# Mutating a nanobody against a fungal ubiquitin-like protein

The target was a ubiquitin-like domain-containing protein from the fungal family Hymenochaetaceae, and the sequence used may represent a single domain. The site comprised an exposed strand, a neighbouring helix and the loops around them. All structures and binding effects described here were inferred by computation, not observed.

Target sequence: MLLSDTEQKPDIKPDANEKIMLIVRHEDKEIKIALKSNHAMQKLFEAAGKAFQMDYKTLKFYYNDKRLRPDDSVASMEMEDGDEISAFLEQLGGSSAL

Starting nanobody: QVQLVESGGGLVQPGGSLRLSCAASGSVASMIEVGWYRQAPGEQRESVASMTRGGITNYADSVKGRFTISRDNAKNTVALQMNSLKPEDTAVYYCHAGVPFGDLEVYYWGQGTQVTVSS

Numbering runs sequentially along each chain, not by an antibody scheme. The starting nanobody engaged mainly through CDR3, where E105 and Y107 formed backbone hydrogen bonds with the target's A34 and K32, much as one β-strand pairs with another.

Each round mutated the incumbent, the best design up to that point, and mutations were discarded unless stated otherwise. Mutated positions always belong to the binder and lie in CDR3 unless noted.

## Round 1

The predicted call for L104F with V106P was that binding fell sharply. L104 had nestled among the target's I33, L35, H39 and K43, and V106 against its I33, but the variant could not be placed reliably. Phenylalanine may have crowded that recess, or proline may have distorted the backbone pairing.

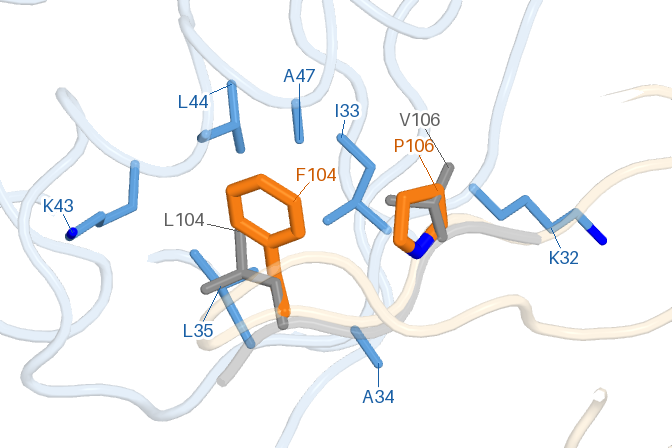
L104F and V106P near target I33, L35 and K43, with old side chains gray, new ones orange and target residues blue. Here and below, any dashes link polar atoms that lie close in one sampled model; the text follows the consensus of the predictions, so the two can differ.

## Round 2

Modelled binding strength for the D103T, L104D, Y107M variant seemed far below the incumbent's. D103 had hydrogen-bonded through backbone to target K19, and Y107 had lain against target M21 and K32. No dependable complex emerged. Putting a carboxylate into leucine's largely nonpolar surroundings was one plausible cost.

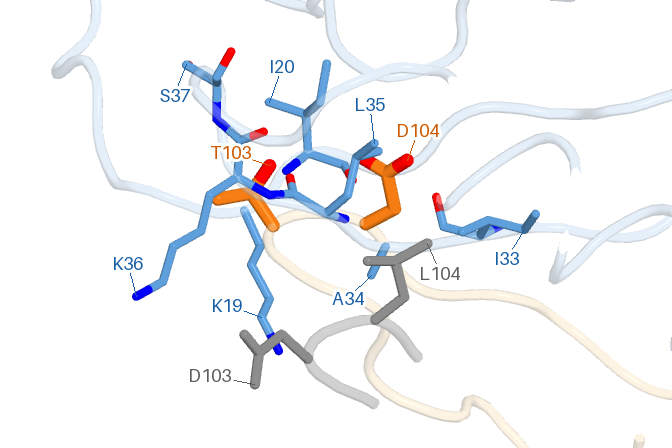
L104D and D103T, overlaid on the earlier pose, near target K19, I33 and L35.

## Round 3

Computed affinity following F101V, L104K and E105D turned out much lower, and the binding mode became uncertain. F101 had covered the target helix at E46, A47 and K50, while E105 had formed a salt bridge with target K19. The shorter aspartate might have missed that partner, and K104 could have been repelled by target K43.

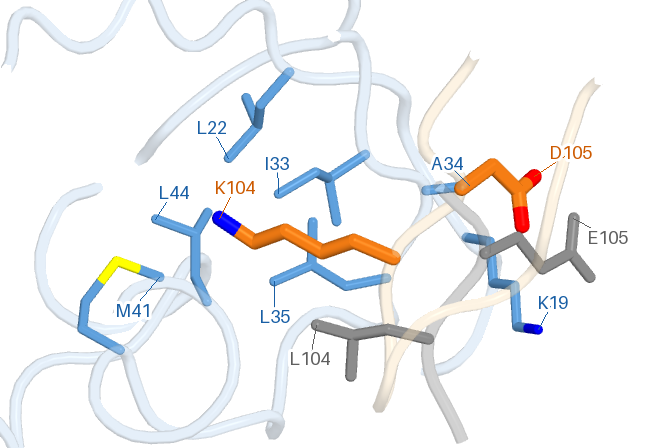
L104K and E105D, overlaid on the earlier pose, near target K19, I33 and L35.

## Round 4

For D103Y, E105W and Y107W, the prediction was a steep drop in binding. No trustworthy placement was found. Large aromatics had replaced both acidic residues beside target K19, suggesting a loss of charge complementarity, although the extra bulk, including that over target M21 and K32, could also have mattered.

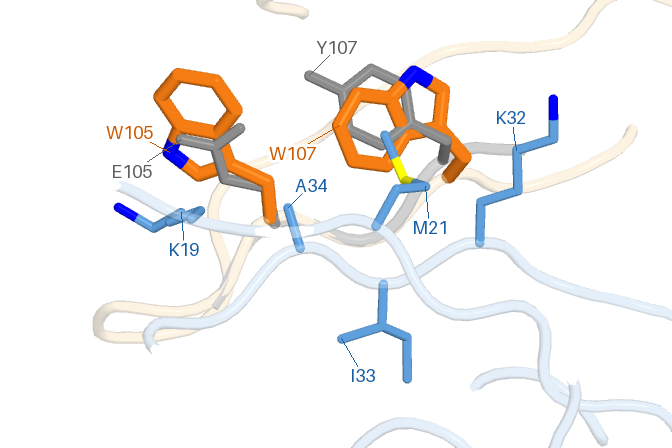
Y107W and E105W near target K19, M21, K32 and A34.

## Round 5

Predicted binding for the L104S, E105V variant appeared far weaker than for the incumbent. Its position on the target was unresolved. Serine offers little to replace leucine's contact with target I33 and L35, and valine cannot form a salt bridge with target K19; either loss might have sufficed.

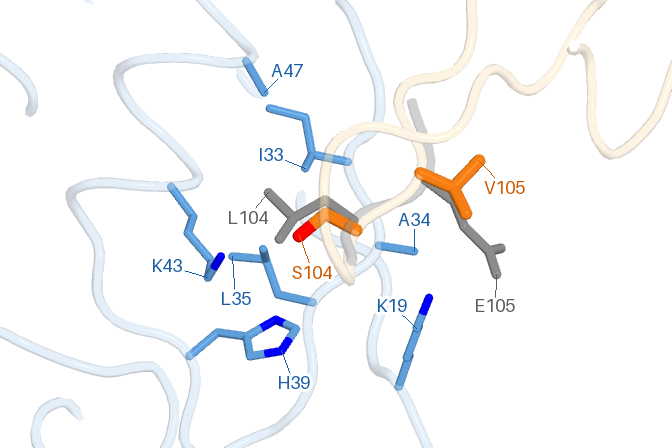
L104S and E105V near target K19, I33, L35 and H39.

## Round 6

Modelled affinity after F101H and Y107R came out much lower, with no well-defined complex. Both original rings had rested against target lysines, F101 on K50 and Y107 on K32. Arginine brought positive charge to an already basic surface, a possible penalty that could not be separated from the histidine's effect.

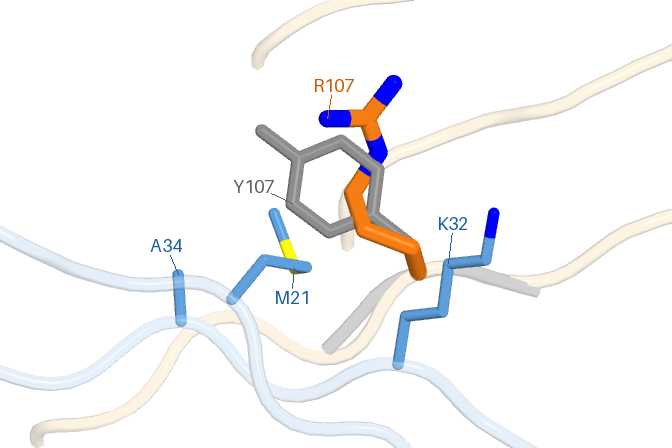
Y107R near target M21, K32 and A34.

## Round 7

The computed verdict on F101L with L104Y was that binding went far down. Although both replacements retained hydrophobic character, the docking was unreliable. Tyrosine may have fitted poorly between the target's I33 and K43, and leucine may have covered its helix less well than phenylalanine.

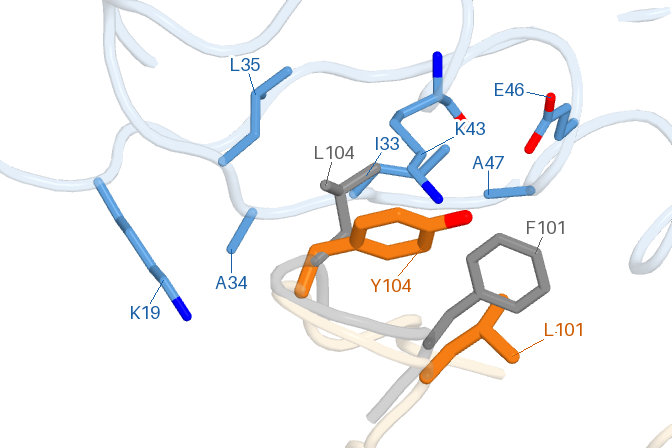
L104Y and F101L, overlaid on the earlier pose, near target I33, L35, K43 and A47.

## Round 8

Binding strength for the F101V, V106W variant was predicted to lie well below the incumbent's. No credible arrangement remained to inspect. Tryptophan was possibly too large for valine's place against target I33, while the smaller residue at 101 offered less surface to the target helix.

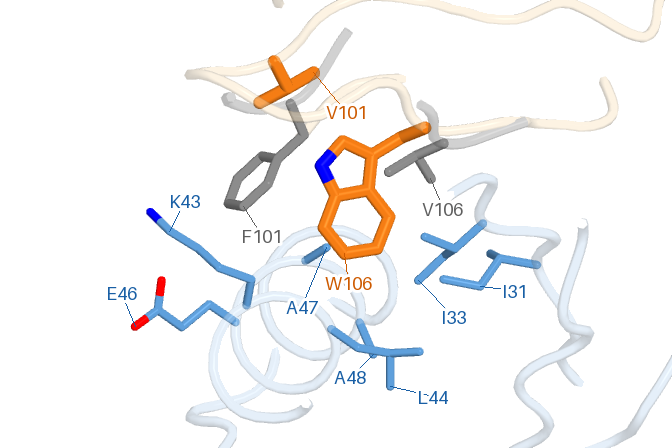
V106W and F101V, overlaid on the earlier pose, near target I31, I33 and A47.

## Round 9

Computed affinity following A29S in CDR1, F101D and G102N turned out essentially unchanged. D101 gave up phenylalanine's packing against target E46, A47 and K50 for a salt bridge with K50. Positions 29 and 102 made no lasting target contact before or after. The charge pair may have compensated for the lost packing, but the incumbent stayed.

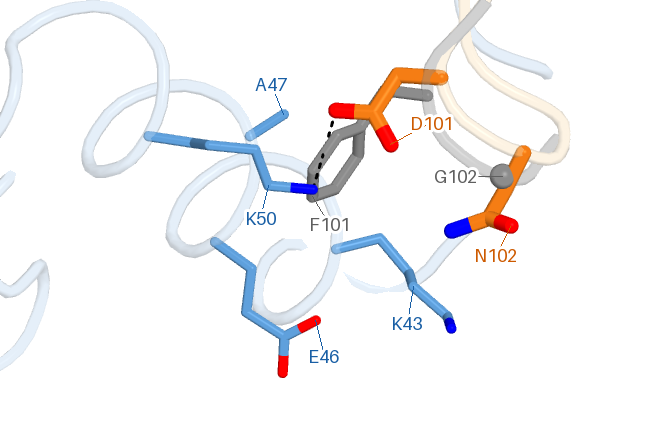
F101D and G102N near target E46, A47 and K50.

## Round 10

The predicted call for F101N, Y107H and Y108E was a large loss of binding, and the complex was poorly defined. Asparagine offered neither a ring nor a charge to target K50. Histidine shrank the ring over target M21 and K32, and glutamate placed a charge where Y108 had touched target A51. Any of these could have contributed.

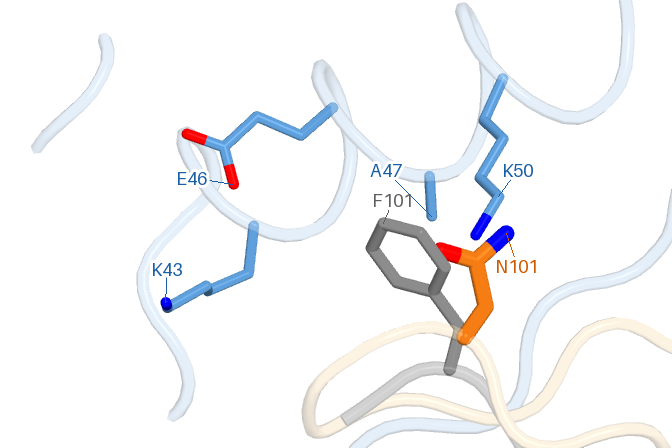
F101N near target K43, E46, A47 and K50.

## Round 11

Modelled binding for the F101L, D103N variant seemed far weaker than for the incumbent, with no settled orientation. The earlier contacts did not readily explain so large an effect, since position 103's backbone-mediated bond to target K19 should have remained possible. Losing a negative charge, or the ring against target K50, may have mattered.

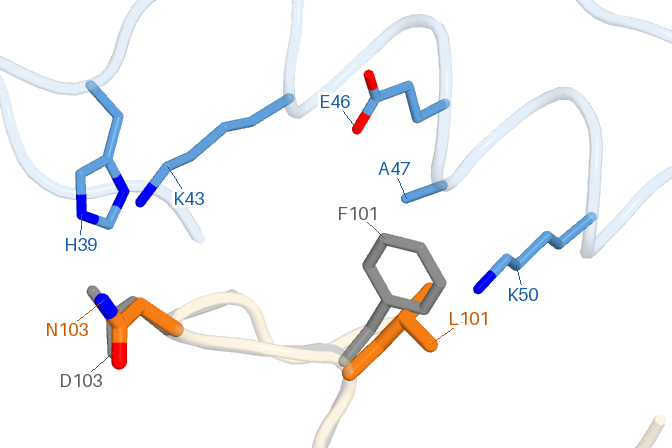
F101L and D103N near target H39, K43, A47 and K50.

## Round 12

Predicted affinity after L104N, E105I and Y107E proved much lower. The nanobody could not be positioned with confidence. Polar groups had replaced the side chains lying against target I33 and M21, while a nonpolar one had replaced the partner of target K19, probably mismatching the surface in several places.

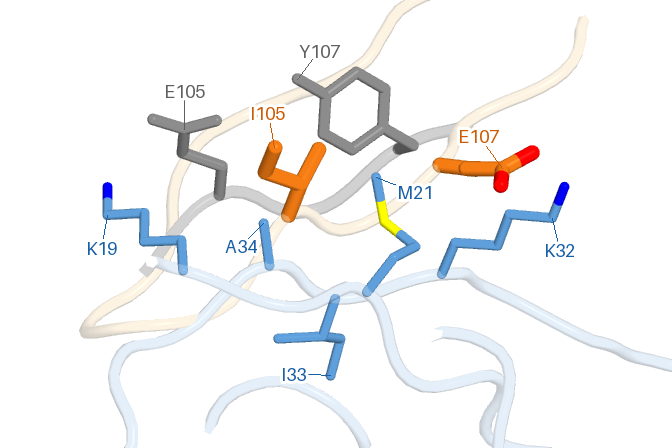
Y107E and E105I, overlaid on the earlier pose, near target K19, M21 and K32.

## Round 13

For L104F with V106N, the computed call was that binding dropped steeply. The bound geometry was again indeterminate. Both mutated residues had contacted target I33, which asparagine would suit poorly. L104F recurred from round 1 with a different partner, raising suspicion about the ring without isolating it.

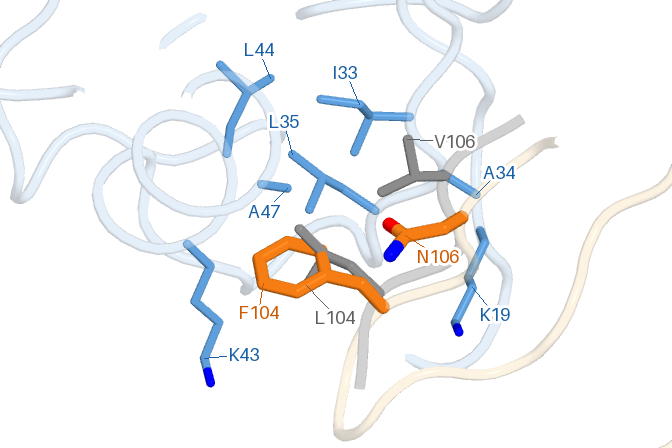
L104F and V106N near target I33, L35 and K43.

## Round 14

Predicted binding strength for the variant carrying A29S in CDR1, F101D and Y108L seemed higher than for the incumbent, which it replaced. D101 again formed a salt bridge with target K50, L108 kept tyrosine's contact with target A51, and S29 had no persistent target partner. The pose shifted, giving framework V2 a backbone hydrogen bond with target K50 and framework Q3 a hydrogen bond to target Q53.

Round 9 had shared A29S and F101D, so the difference lay in adding Y108L, keeping G102, or both. The smaller leucine perhaps let the binder's N-terminus approach the helix.

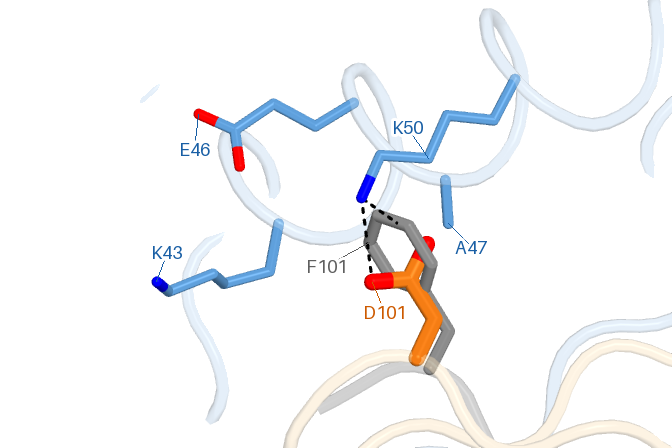
F101D near target K43, E46, A47 and K50.

## Round 15

Computed affinity following D101T, L104H and V106L turned out far below that of the new incumbent. No convincing complex was obtained. Threonine could not maintain the salt bridge with target K50, while histidine and leucine altered the shapes presented to target I33. Charge and fit may both have suffered.

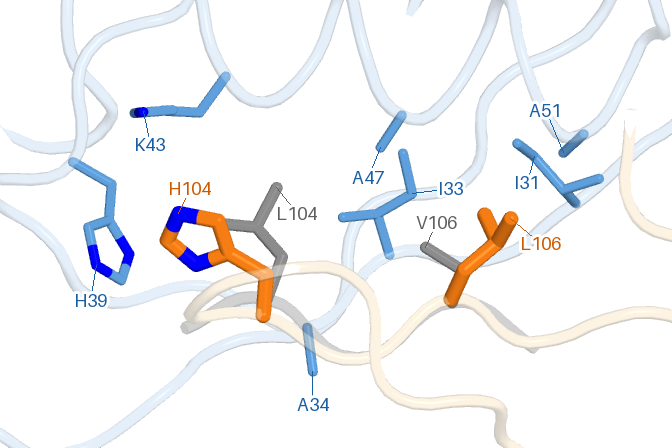
L104H and V106L, overlaid on the earlier pose, near target I33, H39 and K43.

## Round 16

The predicted call for M31F in CDR1 with S50D in CDR2 was that binding went up, and both were kept. Neither position touched the target consistently, before or after. Elsewhere, E105 gained packing against target A34, as in the starting design, and L108 lost its contact with target A51. These changes did not clearly explain the gain; an indirect effect on loop conformation or overall charge was possible.

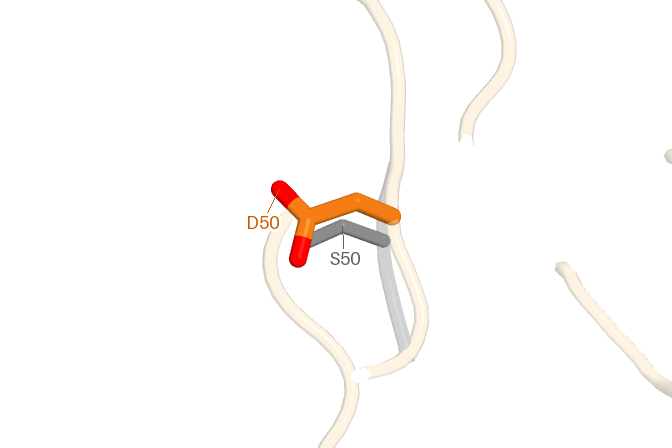
The S50D mutation, with no target residue close enough to be drawn.

## The resulting design

The best design came from round 16 and carried A29S, M31F, S50D, F101D and Y108L. Its predicted binding was far better than the starting nanobody's, and its interface was modelled with confidence.

Final nanobody: QVQLVESGGGLVQPGGSLRLSCAASGSVSSFIEVGWYRQAPGEQRESVADMTRGGITNYADSVKGRFTISRDNAKNTVALQMNSLKPEDTAVYYCHAGVPDGDLEVYLWGQGTQVTVSS

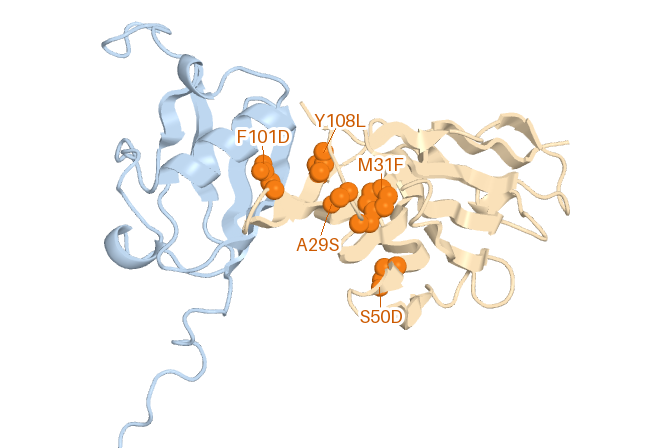
The whole final complex, with the target pale blue, the binder pale orange and side chains that differ from the start as orange spheres.

## What the predictions favored

The predictions favored an intact binder segment from D103 to Y107, paired by backbone with the target strand at K32 and A34. It presented leucine at 104 to target I33, L35, H39 and K43, a compact valine at 106 to target I33, glutamate at 105 to target K19, and tyrosine at 107 to target M21 and K32. Every variant altering this segment fared far worse, although no mutation was tested alone.

Along the target helix, aspartate at binder position 101 suited K50, and phenylalanine was also accommodated. Leucine was acceptable at 108, and the binder's Q1, V2 and Q3 extended the interface around target K50, A51 and Q53. The modelled results argued against bulky or polar replacements at 104 and 106, against removing the acids at 103 and 105, and against adding positive charge opposite this lysine-rich site.